# Design review: an antibody Fv against a PTS EIIA domain

The target is the PTS EIIA type-2 domain of the multiphosphoryl transfer protein from Haemophilus influenzae.

Target sequence: LELSESNIHLNANAIDKQQAIEMAVSALVQAGNVENGYLQGMLARELQTSTFLGNGIAIPHGTLDTRLMVKKTGVQVFQFPQGIEWGEGNIAYVVIGIAARSDEHLSLLRQLTHVLSDEDTAAKLAKITDVAEFCAILMGE

Starting Fv, numbered sequentially along each chain: VH: QITLKESGPTLVKPTQTLTLTCTVSGFKEMFLEVNWIRQPPGKALEWLGVILADYDKYYNAAFMSRLTITKDNSKNQVVLTMNNMDPVDTATYYCARNDLDAPIDAFAYWGQGTLVTVSS VL: DIQMTQSPSSLSASVGDRVTITCKASQDIEDELAWYQQKPGKAPKLLIYDASTRLTGVPDRFSGSGYGTDFTFTISSLQPEDIATYFCQQDYKVPFTFGQGTKLEIK

Structure prediction before any mutation:
């Protein structure tokens, strides 16, 4: 996982899950990770099953079909301090939009879960105001 | 520490659907990833598929048409459904997973296994 | 799919002997190789991961080595309780695949 401060958006606002997903895809397109059509894939994937991971974290990503639109594997991270309803009573404070080529999804998810499964670490990410510190924690440093 | 246990029928008739449940205990249930693996008597282990923390799934292509893996985080359960069982599917079925805290991607945790016999 | 070819298929040795089992992958899997011990009627038990790293609690007589396609599992001094079948497994890419096993017996 390569991550820079430009991929991290602290103190963001969205009115709902759909807007949060739209913001994540827009950032993925601007960063060159995906083609423009990826939004419909991410929305469709969310309808299949929620991408809420746990510990206040959601990880929206595209369907298997739309992984063909992935130019380069990467993430765009949004911190929503006020929380976004992610379904079934789940509240996301960190939304990680994922674009992963074919087999890279499993490896990327495992890398993220090794870090984000720690409840204290996830809670810290929801409140951090320093982008460099946020980046270092998510990279497992 | 994480423990896994398989439960379900031990005898299934040909053409019937097998449903097995893996019950997982431990605080990291919400990041639940479970692999299903089977072992026919006297033969090598066969990986069937995995359901990941984000509910995405990968299936072994040899079983893909008959296989569904689902999970319910509120019950810490992962369910294997396998349609159209045949006597060649007689095997011990295991659920297994990696270690989330120590970054070990090999299967550090296994259930005890359940023998499923497919016979008229 | 990545095939794992394990040899020998069976092995008979005396207590105190050095035992060596090999595993060959059909393509480069780097160090993403695990070794398991399985006793009759029991689930596999992970011994070695990442080709050479012993899981905590595994006795020092068990070791692994290799990188790429050729891997070796060694028991430096065979003990009576080591009677089991041993399997390699790649965790490099799905579908994860296993060697066919080596049945180890004591003379």
């Amino acid at each position: 996982l390569e991550l820079s401060e430009s991929n991290i958006h602290l103190n963001a606002n969205a009115i709902d899950k759909q807007q949060a997903i739209e913001m994540a895809v827009s950032a993925l397109v601007q960063a060159g990770n995906v083609e423009n059509g990826y939004l419909q894939g991410m929305l469709a994937r969310e309808l299949q099953t929620s991408t809420f991971l746990g510990n206040g974290i959601a990880i929206p990503h595209g369907t298997l079909d739309t992984r063909l639109m992935v130019k380069k594997t990467g993430v765009q991270v949004f911190q929503f301090p006020q929380g976004i309803e992610w379904g079934e009573g789940n509240i996301a404070y960190v939304v990680i939009g994922i674009a992963a080529r074919s087999d890279e999804h499993l490896s990327l998810l495992r890398q993220l879960t090794h870090v984000l499964s720690d409840e204290d670490t996830a809670a810290k990410l929801a409140k951090i105001t320093d982008v460099a510190e946020f980046c270092a924690i998510l990279m497992g440093e | 520490q994480i423990t896994l246990k398989e439960s379900g029928p031990t005898l299934v008739k040909p053409t019937q659907t097998l449903t097995l449940t893996c019950t997982v205990s431990g605080f990291k249930e919400m990041f639940l990833e479970v692999n299903w693996i089977r072992q026919p008597p006297g033969k090598a282990l066969e990986w069937l598929g995995v359901i990941l923390a984000d509910y995405d799934k990968y299936y072994n292509a040899a079983f893909m048409s008959r296989l569904t893996i689902t999970k319910d985080n509120s019950k810490n359960q992962v369910v294997l459904t396998m349609n159209n069982m045949d006597p060649v599917d007689t095997a011990t079925y295991y659920c297994a997973r990696n270690d989330l805290d120590a970054p070990i991607d090999a299967f550090a945790y296994w259930g005890q296994g359940t023998l499923v016999t497919v016979s008229s | 799919d990545i095939q794992m070819t394990q040899s020998p298929s069976s092995l008979s040795a005396s207590v105190g002997d050095r035992v060596t089992i090999t595993c060959k992958a059909s393509q480069d899997i780097e160090d993403e190789l695990a070794w398991y011990q399985q006793k009759p009627g029991k689930a596999p038990k992970l011994l070695i991961y990442d080709a050479s790293t012993r899981l905590t609690g595994v006795p020092d007589r068990f070791s692994g080595s290799g990188y790429g396609t050729d891997f070796t599992f060694t028991i430096s001094s065979l003990q009576p309780e080591d009677i089991a079948t041993y399997f390699c497994q790649q965790d490099y890419k799905v579908p994860f695949t296993f060697g066919q096993g080596t049945k180890l017996e004591i003379k």

All structures and outcomes here are computed predictions, and none has been confirmed by experiment.

## 1. Heavy-chain Y55S, L100H and P103K

Computed binding goes up over the starting Fv with heavy-chain Y55S, L100H and P103K. The serine gives up the tyrosine's packing on target T49. The histidine hydrogen-bonds to target T113 but loses the leucine's contacts with target H114 and S117, while the lysine lies against H114 as the proline did.

Target R110 also trades its salt bridge to heavy-chain E33 for one to heavy-chain D105, and gains a hydrogen bond to the backbone of light-chain D91. No single swap can be credited, and all three carry forward in the current lead.

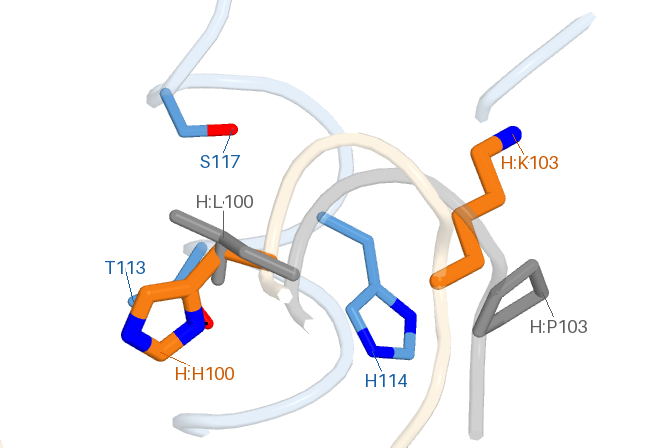
Heavy-chain L100H and P103K beside target T113, H114 and S117, with old side chains gray, new ones orange and target residues blue. In every panel, a dashed line is a polar contact in that particular model; only those that persist from model to model count as bonds in the text.

## 2. Heavy-chain E29S and H100Y

Pairing heavy-chain E29S with H100Y leaves computed binding about level with the current lead. The serine removes a negative charge near target E119. The tyrosine rests on target T113 and S117 but lacks the histidine's hydrogen bond. These effects may be small or may cancel, and neither swap is kept.

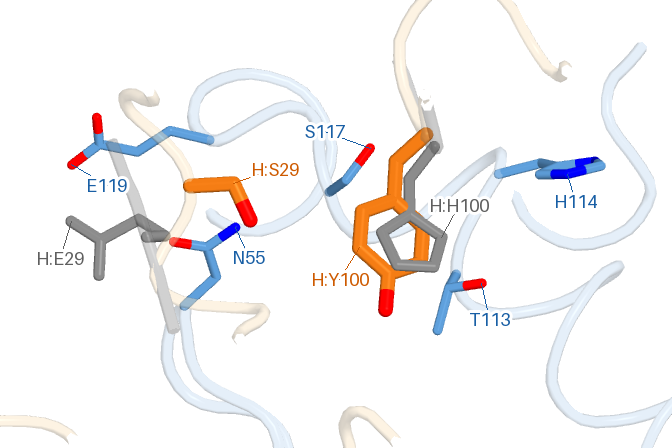
Heavy-chain E29S and H100Y with target T113, S117 and E119.

## 3. Heavy-chain D54S

Heavy-chain D54S is computed to be neutral and is not adopted. The aspartate packs against target I59, H61 and L109 and hydrogen-bonds to target H105, whereas serine retains only the backbone bond to target R45. Those side-chain contacts seem dispensable, or are offset elsewhere, as by heavy-chain D56 settling against target L109.

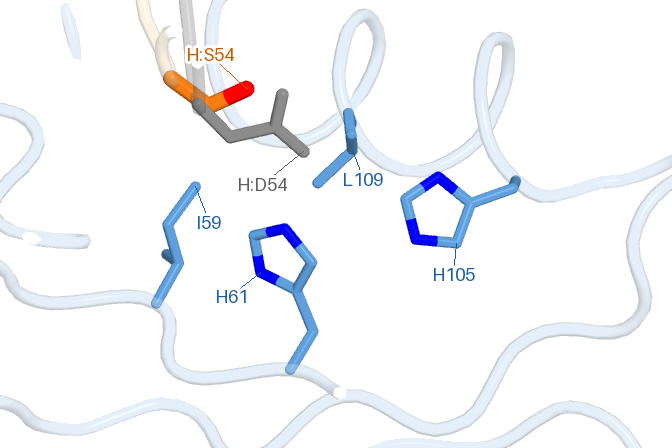
Heavy-chain D54S among target I59, H61, H105 and L109.

## 4. Heavy-chain E29S, A53V and K103R

Computed binding holds steady with heavy-chain E29S, A53V and K103R, so the current lead stands. Valine packs on target L53 and L109, which alanine only grazes. Arginine keeps the contact with target H114, and serine removes the like charge near target E119. Heavy-chain D56, however, loses its hold on target H61, which may offset the added packing.

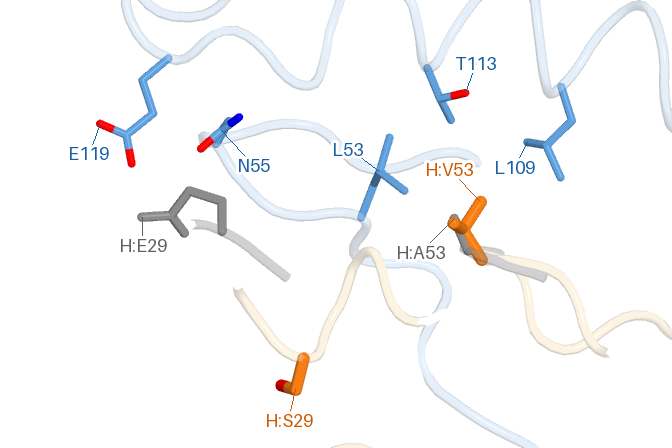
Heavy-chain A53V and E29S with target L53, L109 and E119.

## 5. Heavy-chain K103R

Alone, heavy-chain K103R makes no appreciable difference to computed binding. Arginine lies against target H114 as lysine does, and its extra hydrogen bond to the backbone of target G140 brings no evident benefit. Either long, positively charged side chain appears to serve, and lysine stays.

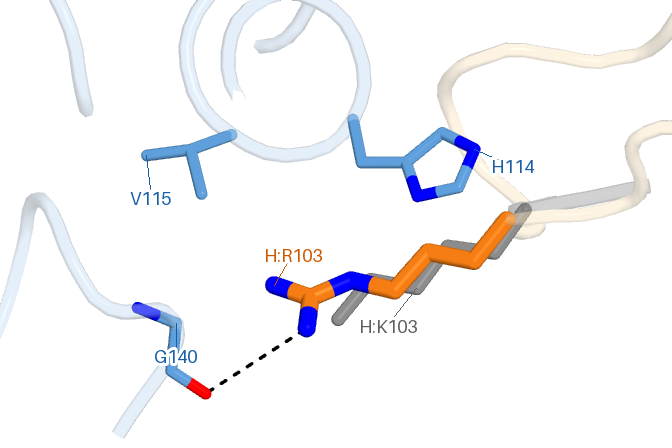
Heavy-chain K103R near target H114, V115 and G140.

## 6. Heavy-chain F31Y

The heavy-chain F31Y swap is computed to be unfavorable. Phenylalanine nestles among target L53, G54, T113, L116 and S117. Tyrosine keeps most of that packing and adds hydrogen bonds to the target backbone at L116 and S117, but heavy-chain D56 and H100 lose theirs to target H105 and T113, respectively. Accommodating the hydroxyl may disturb the fit elsewhere, and phenylalanine is retained.

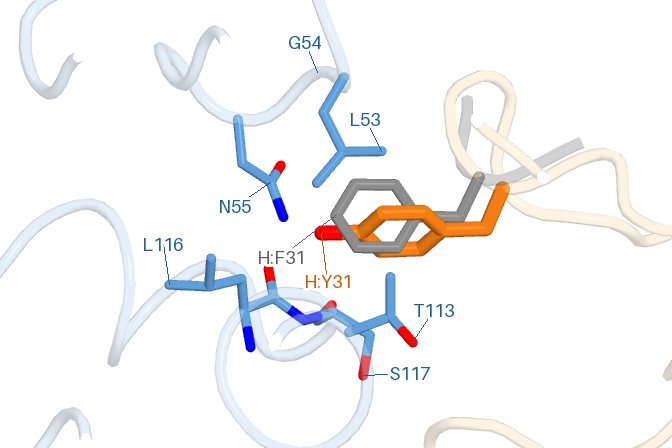
Heavy-chain F31Y among target L53, G54, T113, L116 and S117.

## 7. Heavy-chain H100L

Restoring the original leucine with heavy-chain H100L leaves computed binding essentially unchanged. Leucine still packs against target T113 but cannot hydrogen-bond through its side chain. This suggests that the gain in variant 1 does not depend on the histidine, although it remains in the current lead.

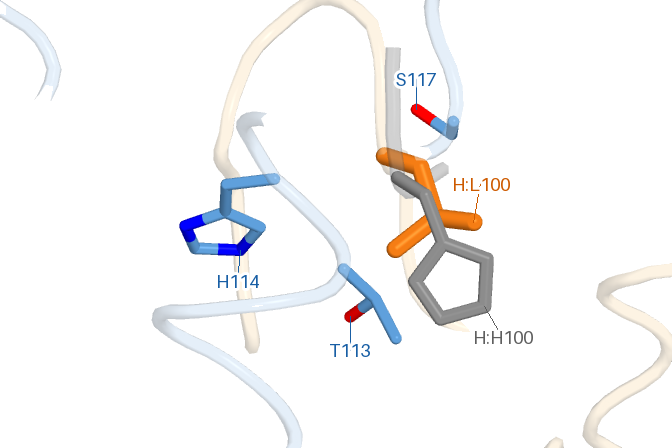
Heavy-chain H100L beside target T113, H114 and S117.

## 8. Heavy-chain D105Y

With heavy-chain D105Y, computed binding goes down. The aspartate forms a salt bridge with target R110 and a hydrogen bond with target H114, one helical turn away. Tyrosine merely leans on R110. Heavy-chain E33 regains its bridge to that arginine without rescuing the variant, so the placement of the negative charge probably matters. Aspartate stays.

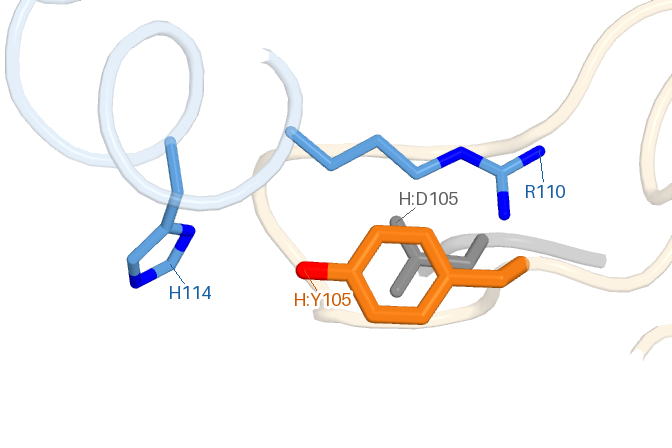
Heavy-chain D105Y with target R110 and H114.

## 9. Heavy-chain Y58S, D101N and D105E

Together, heavy-chain Y58S, D101N and D105E are computed to be strongly unfavorable and are dropped. Serine loses the tyrosine's hydrogen bond to target R67 and its packing on target H105. Asparagine preserves the bond to target S117, and glutamate preserves the contacts with target R110 and H114.

The missing tyrosine is the most visible suspect. Light-chain D91 also loses its backbone bond to target R110, though, so the longer glutamate could contribute.

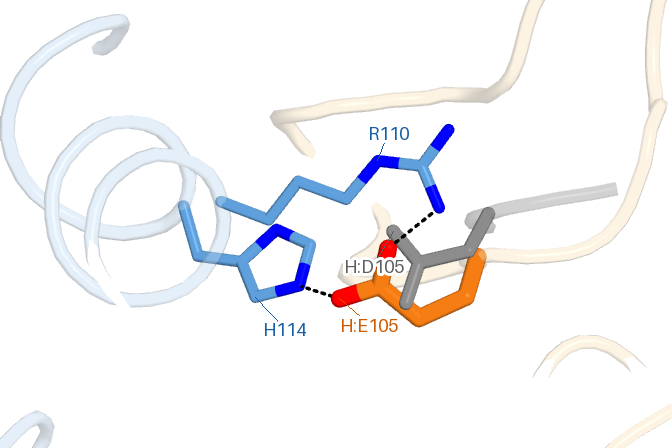
Heavy-chain D105E with target R110 and H114.

## 10. Heavy-chain A53F, H100S and D105Q

Computed binding goes down sharply with heavy-chain A53F, H100S and D105Q. Phenylalanine gains packing on target L53, I59 and T113, while serine exchanges the histidine's T113 contacts for a backbone bond to target H114. Uncharged glutamine scarcely reaches target R110. The lost salt bridge echoes variant 8, but crowding by the new ring may also play a part. None is kept.

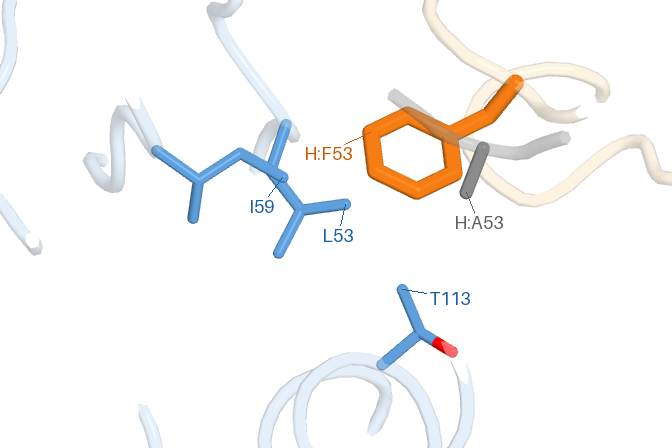
Heavy-chain A53F beside target L53, I59 and T113.

## 11. Heavy-chain K28S, E29G and Y58D

The variant with heavy-chain K28S, E29G and Y58D is computed to be unfavorable and is set aside. Neither serine nor glycine makes a lasting target contact. Aspartate replaces the tyrosine's hydrogen bond to target R67 with a salt bridge but loses the packing on target H105. Charge may be a poor substitute for the ring, although the other swaps could alter their loop's shape.

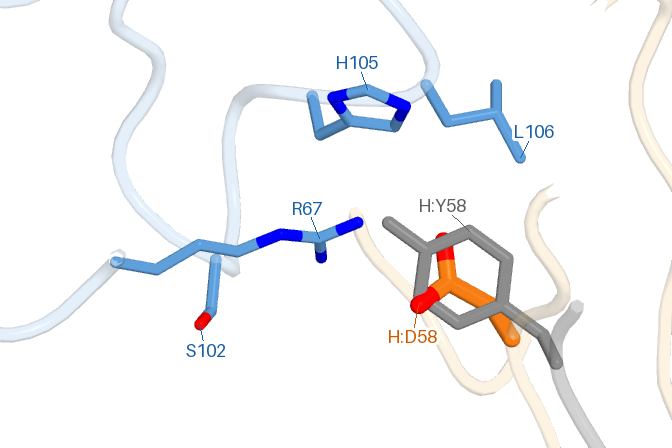
Heavy-chain Y58D near target R67, S102, H105 and L106.

## 12. Heavy-chain E29T and H100R

Heavy-chain E29T and H100R send computed binding down, leaving the current lead in place. Threonine removes the like charge near target E119. Arginine packs on target T113 without the histidine's hydrogen bond, and its backbone bonds to target H114. Meanwhile, heavy-chain D105 loses its salt bridge to target R110 and its bond to H114. The arginine may be disrupting that network, but it is not tested alone.

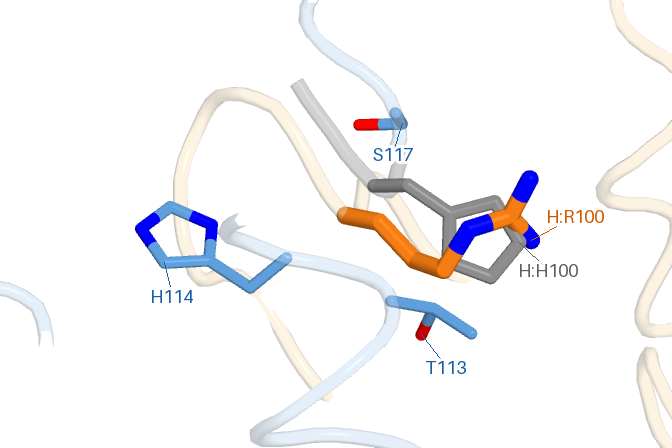
Heavy-chain H100R beside target T113, H114 and S117.

## 13. Heavy-chain K103T

After the heavy-chain K103T swap, computed binding goes down. Threonine hydrogen-bonds to target H114 in place of the lysine's packing. Since arginine is tolerated here, the position seems to favor a long side chain lying along the histidine ring, a positive charge, or both. Lysine remains.

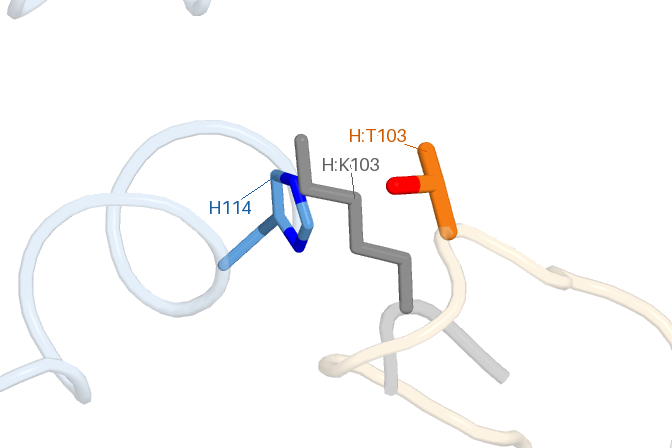
Heavy-chain K103T next to target H114.

## 14. Heavy-chain D54W and D56L

Combining heavy-chain D54W and D56L is computed to be unfavorable. Tryptophan packs among target L53, I59, I98 and L109 and hydrogen-bonds to target T113, and the Fv shifts on the target. Leucine touches target H61 but forfeits the salt bridges to target R45 and R67 and the hydrogen bonds to target H61 and H105.

Given the neutral D54S variant, likely costs are the lost heavy-chain D56 network or the tryptophan's bulk. Both aspartates stay.

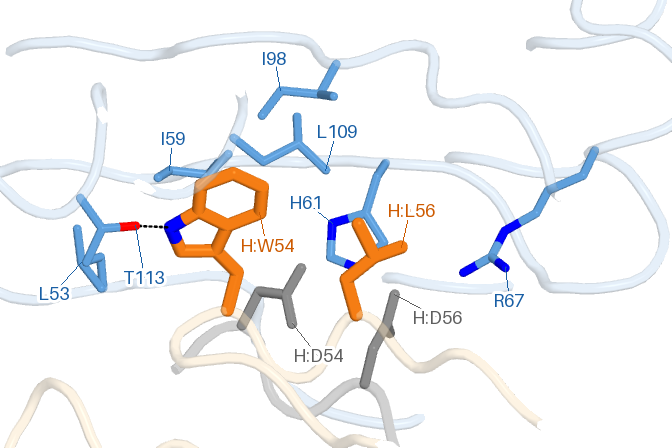
Heavy-chain D54W and D56L among target L53, I59, H61, R67 and L109.

## 15. Heavy-chain M30G

Heavy-chain M30G is computed to be favorable and joins the current lead. Methionine has no stable target contact, and glycine only brushes target L53 and G54. The neighboring heavy-chain F31, however, gains a backbone-to-backbone hydrogen bond with target L53. Glycine's small size and flexibility plausibly let the loop settle against the target.

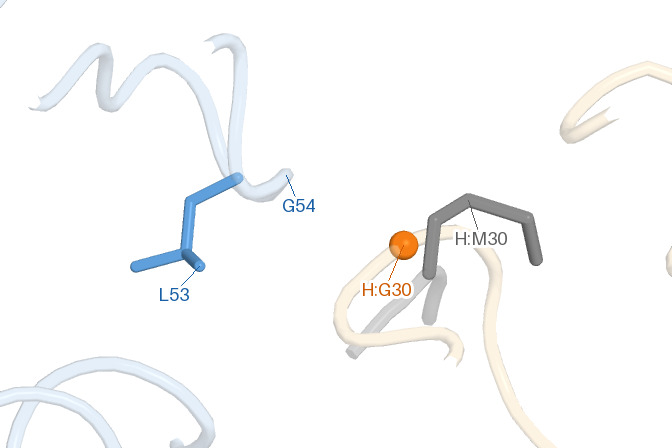
Heavy-chain M30G beside target L53 and G54.

## 16. Heavy-chain D99N and D101K

With heavy-chain D99N and D101K, computed binding goes up slightly, and both carry forward. Heavy-chain position 99 makes no steady contact before or after. The lysine maintains a hydrogen bond to target S117, using its backbone, and adds packing on target D118. Less negative charge near the acidic target D118 and E119 may help, though neither swap is isolated.

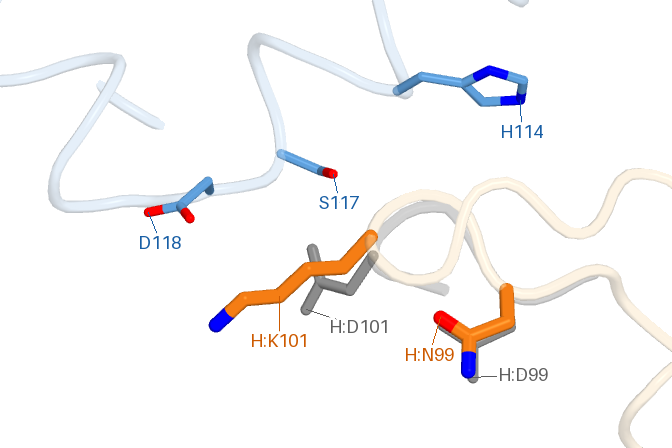
Heavy-chain D99N and D101K with target H114, S117 and D118.

## 17. Heavy-chain A53V and H100Y

Adding heavy-chain A53V and H100Y brings computed binding down, and neither is kept. Valine again packs on target L53 and L109. Tyrosine spreads over target R110, T113 and H114 but loses the bond to T113. Heavy-chain D56 and K101 also lose hydrogen bonds to target H105 and S117, respectively. Each swap appears earlier in a neutral variant, so the cost may arise from their pairing or from the changed lead.

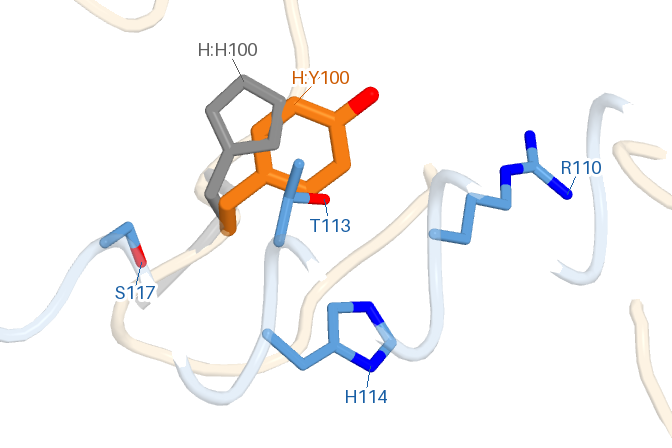
Heavy-chain H100Y beside target R110, T113, H114 and S117.

## What this target wants from a binder

Variant 16 is the best overall, with computed binding far above the start. It carries heavy-chain M30G, Y55S, D99N, L100H, D101K and P103K.

Final Fv: VH: QITLKESGPTLVKPTQTLTLTCTVSGFKEGFLEVNWIRQPPGKALEWLGVILADSDKYYNAAFMSRLTITKDNSKNQVVLTMNNMDPVDTATYYCARNNHKAKIDAFAYWGQGTLVTVSS VL: DIQMTQSPSSLSASVGDRVTITCKASQDIEDELAWYQQKPGKAPKLLIYDASTRLTGVPDRFSGSGYGTDFTFTISSLQPEDIATYFCQQDYKVPFTFGQGTKLEIK

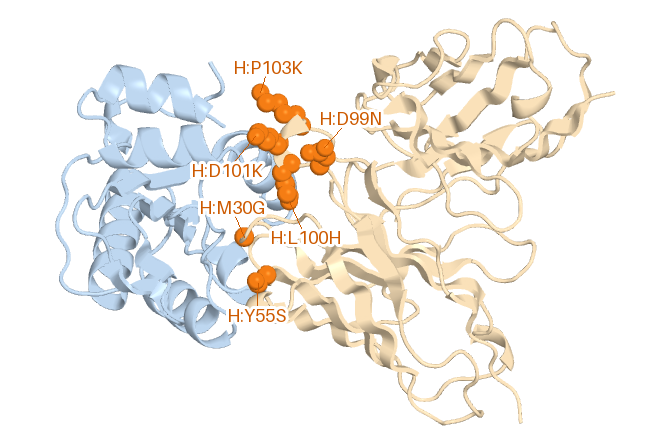
The final complex, with the target pale blue, the Fv pale orange and side chains that differ from the start as orange spheres.

The predictions favor aspartates facing the target's arginines and histidines: heavy-chain D105 at target R110 and H114 and, on less direct evidence, heavy-chain D56 at target R45, R67, H61 and H105. They favor phenylalanine at heavy-chain 31, between target L53 and L116, with glycine just before it, and a long basic side chain at heavy-chain 103. Heavy-chain Y58 looks worth keeping, though it is only replaced alongside other swaps, and heavy-chain N99 with K101 adds a little. Heavy-chain L52 and light-chain F96 cover target L106 but remain untested.

Heavy-chain 54 tolerates serine, and heavy-chain 100 tolerates leucine. The predictions disfavor tyrosine at heavy-chain 31, threonine at heavy-chain 103, and extra bulk gained at the expense of the heavy-chain D56 and D105 networks. A new hydrogen bond or more packing is often not enough to raise computed binding, so each swap is best judged by what it does across the whole interface.